# Nanobody swaps against a *Corynebacterium cystitidis* methyltransferase

The target is demethylmenaquinone methyltransferase / 2-methoxy-6-polyprenyl-1,4-benzoquinol methylase from *Corynebacterium cystitidis*.

Target sequence: MTHSKFMATYFDSRAQEWDRQQQADPMNRVKALSVAWLAGVGPSSSVLDVGCGTGVMVPGYLELGASRVVAIDVSPRMIQLACDRYGDEKRVEFHALDILDYEADEPFDAVVIYNAYPHFLDKERLVEKVASVLRPQGRVTVVHGLCREEINSHHGVVPEEVTTGLAPVAESAQVWRSHFVIDAMADTDHYFFFSGTLR

Starting nanobody, numbered sequentially along its chain: QVQLQESGGGLVQPGGSLRLSCAASGSIFSLSIFGWYRQPPGKQREWVATIPFTGRTEYADSVKGRFAISRDNAKNTVYLQMNDLKPEDTAVYYCNAVHLLDSSWGQGTQVTVSS

Every structure here, and every verdict on whether a swap helps, harms or preserves binding, is computed rather than measured.

## p.Leu31Val, p.Ile33Phe and p.Leu100Ser

Relative to the starting template, the mutant combining p.Leu31Val, p.Ile33Phe and p.Leu100Ser is predicted to disfavor complex formation. In the template, Leu31 of the binder's CDR1 loop and Leu100 of CDR3 both rest against target Trp37, while Ile33 of CDR1 meets target Val30 and Leu33. The swaps shorten one hydrophobic side chain, enlarge another and make the third small and polar. The mutant has no reliable pose, and no single swap can be blamed. The template is kept.

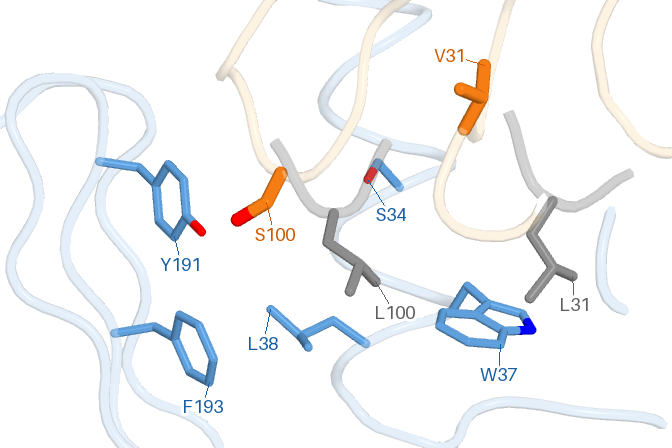
The p.Leu100Ser and p.Leu31Val swaps, laid onto the earlier pose near target Ser34, Trp37, Leu38, Tyr191 and Phe193, with old side chains gray, new ones orange and target residues blue. Only one of the repeated predictions is pictured each time, with dashes for its possible hydrogen bonds; the discussion ignores those that don't recur across predictions.

## p.Phe53Pro

Once p.Phe53Pro is in the sequence, affinity is expected to be lower. Phe53, in CDR2, lies against a hydrophobic patch formed by target Leu33, Trp37 and Leu64. Proline has a shorter reach and restricts the backbone, and the mutant cannot be placed on the target with confidence. With its present neighbors, the loop may depend on the aromatic ring. Phe53 stays.

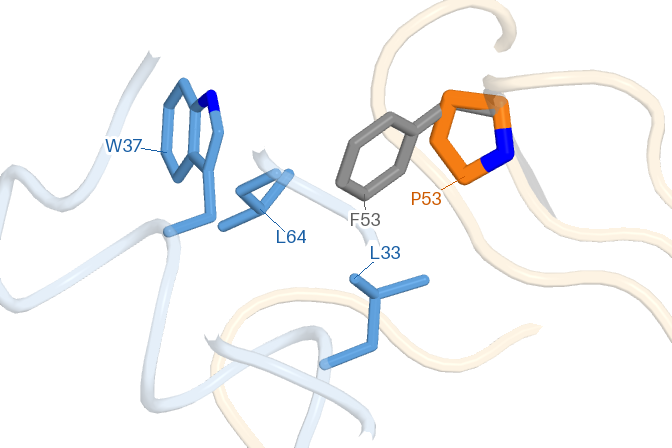
The p.Phe53Pro swap, laid onto the earlier pose beside target Leu33, Trp37 and Leu64.

## p.Glu58Asn

The swap p.Glu58Asn makes predicted binding weaker. Glu58 of CDR2 forms a salt bridge with target Arg29. Asparagine is shorter and uncharged, so it cannot supply that pairing, and no dependable pose emerges. The bridge plausibly helps to position this template, which remains unchanged.

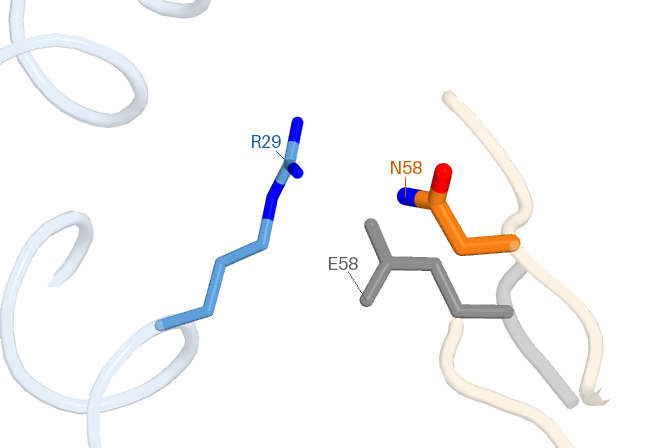
The p.Glu58Asn swap beside target Arg29.

## p.Leu31Ala

If the binder is edited by p.Leu31Ala, it is predicted to bind about as strongly. Binder Leu31 leans on target Trp37, whereas the methyl group of alanine only grazes it. This contact apparently contributes little, a reminder that a residue can touch the target without holding it. The swap is not carried forward.

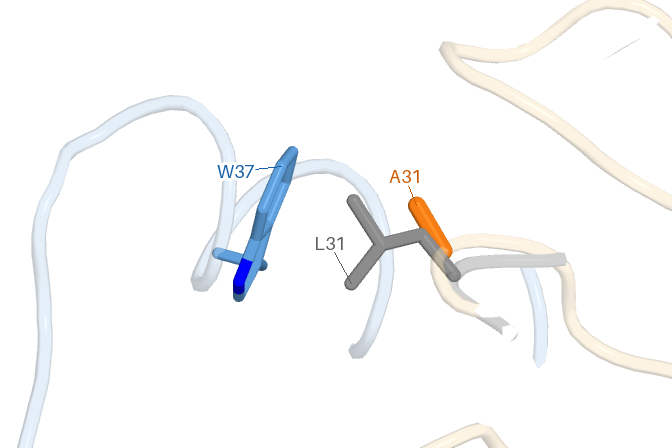
The p.Leu31Ala swap beside target Trp37.

## p.Glu58Arg

If p.Glu58Arg is made, the binder is expected to bind worse. The acid that pairs with target Arg29 becomes a long, positively charged side chain, and the mutant's placement is uncertain. Repulsion could contribute, but neutral asparagine also fares poorly, so loss of the salt bridge is the simpler inference for this template. Glu58 is retained.

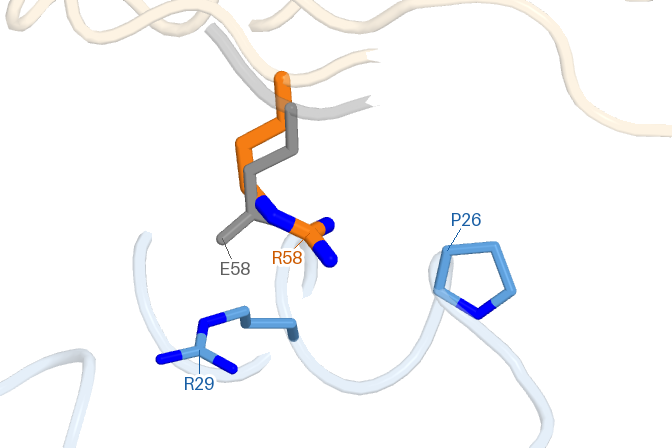
The p.Glu58Arg swap near target Pro26 and Arg29.

## p.Pro52Thr

Relative to the template, p.Pro52Thr seems in the prediction to favor complex formation. Pro52 of CDR2 contacts only target Leu33. Threonine keeps that contact and also meets target Glu63, forming a hydrogen bond that proline cannot donate. Elsewhere, binder Arg56 no longer sits close to the like charge of target Arg29. Either effect, or a less constrained backbone, could explain the gain. This mutant becomes the template.

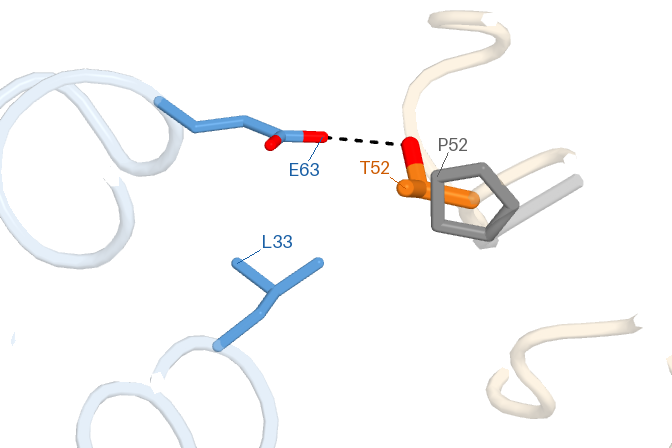
The p.Pro52Thr swap with target Leu33 and Glu63.

## p.Thr52Leu, p.Thr54Asn and p.Glu58Lys

Once p.Thr52Leu, p.Thr54Asn and p.Glu58Lys are all in CDR2, predicted affinity is higher. The local contacts do not explain this. Leu52 still touches target Leu33 but gives up the hydrogen bond to Glu63. Thr54 also bonds to Glu63 in the template, yet Asn54 finds no consistent partner. Lys58 trades the salt bridge with target Arg29 for the proximity of two positive charges.

The wider interface changes too. Binder Ile33 gains target Ser34, Val98 gains Lys31, and Arg56 hydrogen bonds to the backbone of Glu63 while losing its packing against that residue. Binder Trp47 leaves target Pro26, and Phe53 leaves Leu33. The binder may have settled into a different seating that no longer needs the Arg29 bridge. No swap can be credited alone, and all three enter the template.

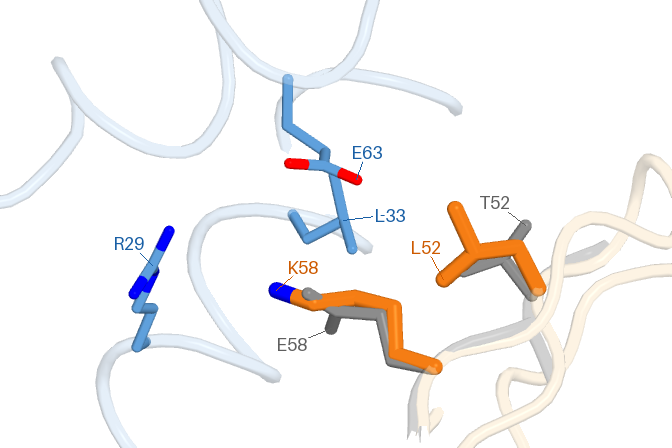
The p.Thr52Leu and p.Glu58Lys swaps near target Arg29, Leu33 and Glu63, with the old binder laid onto the new pose.

## p.Arg56Lys

The swap p.Arg56Lys makes computed binding essentially no different. Arg56 of CDR2 holds target Glu63 through a salt bridge and a hydrogen bond to its backbone. Lysine preserves the charge but makes no lasting contact with the target. These polar bonds seem dispensable, perhaps because water competes well for the same groups. The template keeps Arg56.

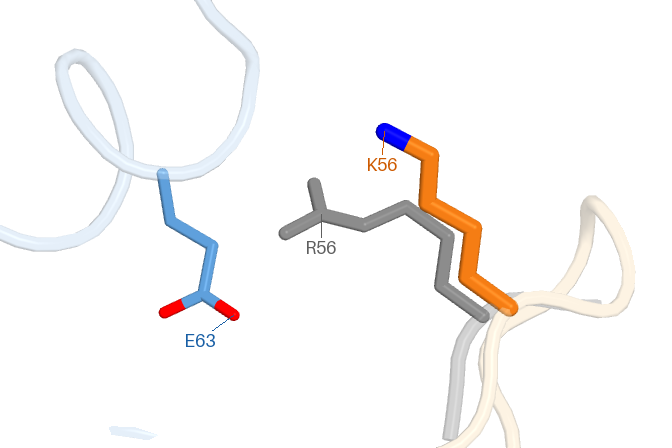
The p.Arg56Lys swap beside target Glu63.

## p.His99Phe

If the binder is edited by p.His99Phe, it is predicted to bind more strongly. Both the old and the new ring at this CDR3 position lie against target Leu38. The partner is the same, so the gain probably comes from chemistry: histidine has ring nitrogens that are costly to remove from water, whereas phenylalanine offers the leucine a wholly nonpolar face. Phe99 joins the template.

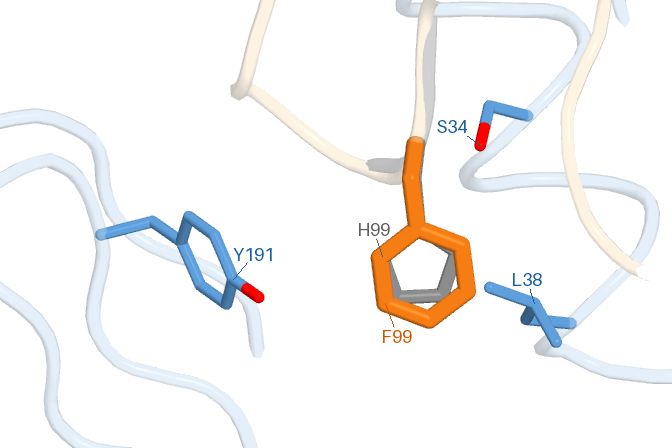
The p.His99Phe swap near target Ser34, Leu38 and Tyr191.

## p.Lys58Asn

If p.Lys58Asn is made, the binder is expected to bind about equally well. In the current template, Lys58 is modelled in a salt bridge with target Glu63, and asparagine replaces it with a hydrogen bond to the same residue. Asparagine here is unfavorable in the starting design, where it removes the bridge to Arg29. With Glu63 as the partner, a neutral donor appears sufficient. Lys58 stays.

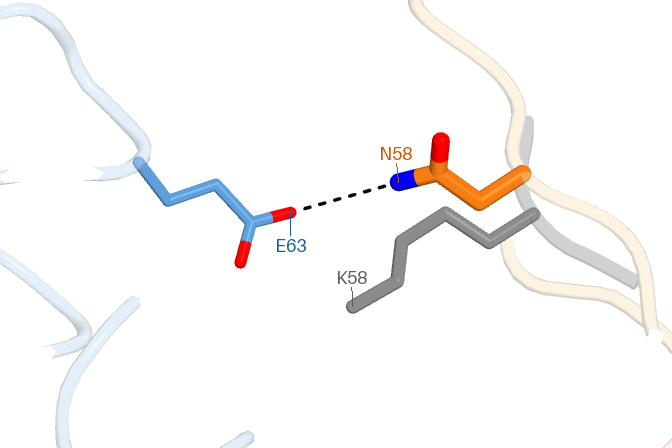
The p.Lys58Asn swap beside target Glu63.

## p.Phe53Pro with Leu52 and Asn54

Relative to the present template, p.Phe53Pro is predicted to favor complex formation. Phe53 now touches target Trp37 and Leu64, and proline keeps only Trp37. Neighboring binder Asn54 also comes to rest on Trp37, while binder Leu31 loses that residue and binder Ile33 loses target Val30.

The same swap is unfavorable in the starting design, where it would follow Pro52 and put two prolines in a row. Between Leu52 and Asn54, proline may instead shape a turn that presents its ring to the tryptophan, a common pairing in proteins. Pro53 is carried forward.

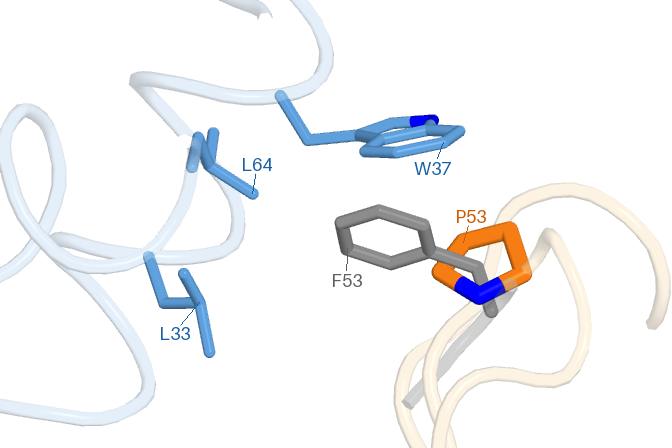
The p.Phe53Pro swap with target Leu33, Trp37 and Leu64.

## p.Pro53Ile

Once p.Pro53Ile is in the sequence, affinity is expected to be lower. Isoleucine still contacts target Trp37, and binder Ile33 regains target Val30, but binder Leu52 loses target Leu33. Since both isoleucine and phenylalanine trail proline in this loop, backbone shape probably matters more here than hydrophobic bulk. The template keeps Pro53.

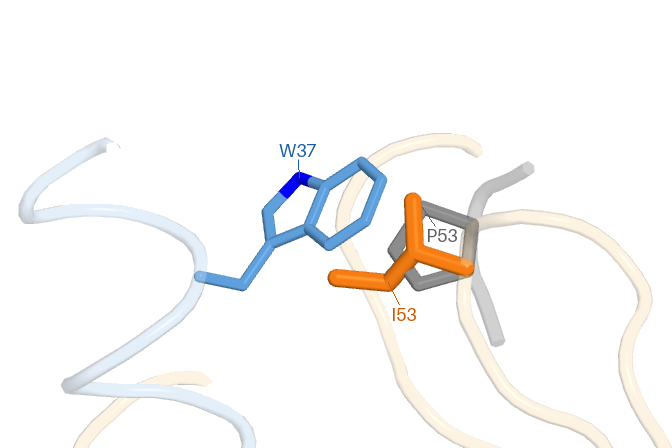
The p.Pro53Ile swap beside target Trp37.

## p.Ser103Asn

The swap p.Ser103Asn leaves predicted binding about the same. Ser103 of CDR3 only brushes target Met27 and Lys31, and the larger asparagine makes fuller contact with Met27. A polar amide against a nonpolar side chain presumably earns little. Ser103 is retained.

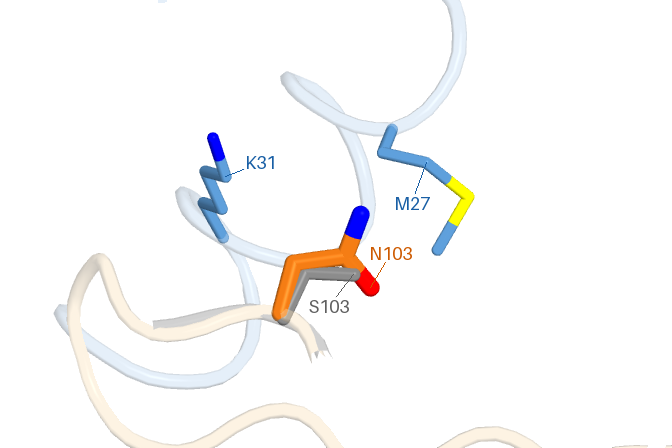
The p.Ser103Asn swap near target Met27 and Lys31.

## p.Leu100Gln

If the binder is edited by p.Leu100Gln, it is predicted to bind far less strongly. In this template, Leu100 of CDR3 nestles among target Val35, Leu38, Tyr191 and Phe193, with its backbone hydrogen bonded to Ser34. Glutamine keeps the backbone bond and both aromatic contacts, and even adds a hydrogen bond to Tyr191, but it loses Val35 and Leu38.

The disturbance spreads. Binder Val98 leaves target Lys31, Phe99 leaves Leu38, and the bridge from Lys58 to Glu63 breaks. New contacts, from binder Tyr37 to target Val30, Leu52 to Leu64 and Arg56 to Pro43, do not compensate. The likely lesson is that a hydrogen bond cannot repay the cost of putting an amide in a hydrophobic pocket. Leu100 stays.

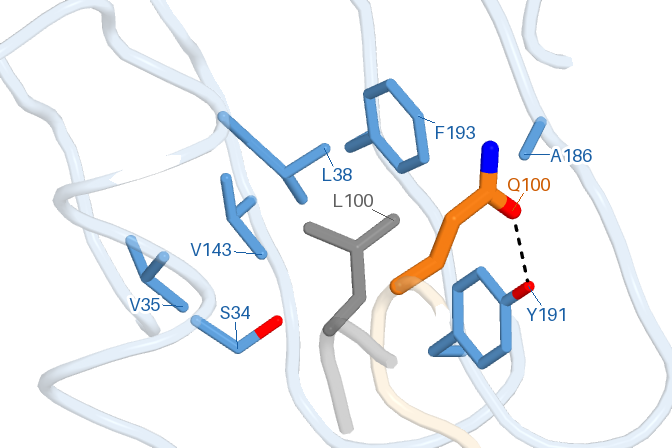
The p.Leu100Gln swap among target Ser34, Val35, Leu38, Val143, Ala186, Tyr191 and Phe193.

## p.Asn54Asp

If p.Asn54Asp is made, the binder is expected to bind about equally well. Both side chains at this CDR2 position lie against target Trp37. They are nearly identical in shape, and the contact appears indifferent to the added negative charge. The template keeps Asn54.

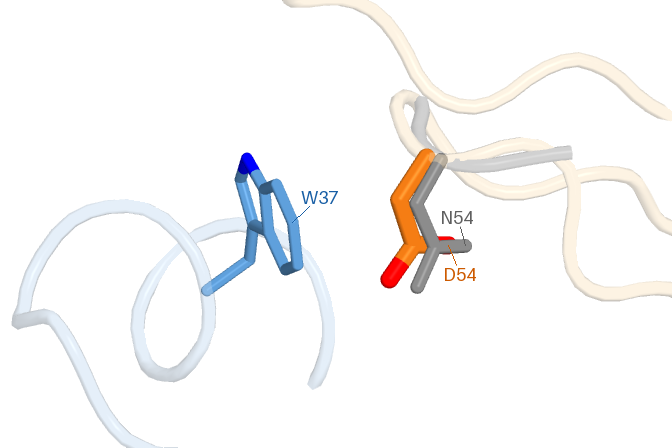
The p.Asn54Asp swap beside target Trp37.

## The resulting design

The best design carries p.Pro52Leu, p.Phe53Pro, p.Thr54Asn, p.Glu58Lys and p.His99Phe. It is predicted to bind far better than the starting nanobody, and its interface is modelled with confidence.

Final sequence: QVQLQESGGGLVQPGGSLRLSCAASGSIFSLSIFGWYRQPPGKQREWVATILPNGRTKYADSVKGRFAISRDNAKNTVYLQMNDLKPEDTAVYYCNAVFLLDSSWGQGTQVTVSS

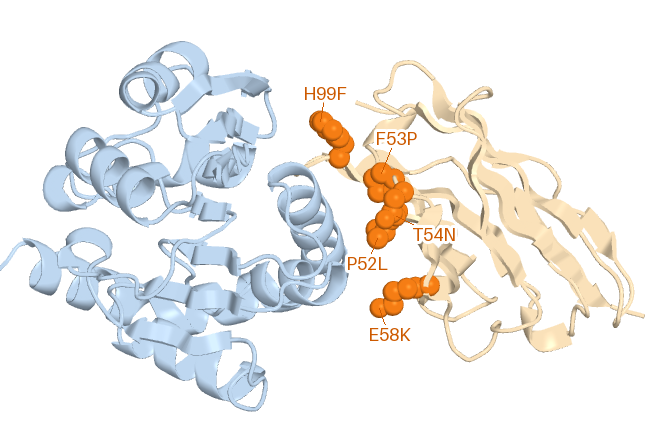
The whole final complex, with the target pale blue, the binder pale orange and side chains that differ from the start as orange spheres.

## What the target wants from a binder

The predictions favor a hydrophobic CDR3 set against the target's helix and neighboring strands. Leucine at binder position 100 fills the pocket of Val35, Leu38, Tyr191 and Phe193, and phenylalanine suits position 99 better than histidine. Around them, binder Val98 meets target Val30 and Lys31, Leu101 reaches Lys31, Tyr114, Val143 and Tyr191, and Asp102 hydrogen bonds to His190. Framework Tyr37 and Trp105 cover target Met27, and binder Ile33 lies on Leu33 and Ser34. These supporting positions are not tested singly.

In CDR2, the predictions favor proline at 53 against target Trp37, in the company of Leu52 and Asn54. The polar positions are then more forgiving: 54 accepts asparagine or aspartate, 56 arginine or lysine, and 58 lysine or asparagine facing target Glu63.

The predictions disfavor a polar amide at 100 most strongly, and also disfavor replacing Pro53 with isoleucine in the remodelled loop. In the original CDR2, they argue against introducing Pro53 or removing the Glu58 salt bridge in isolation, so a swap at either position should be judged together with its neighbors.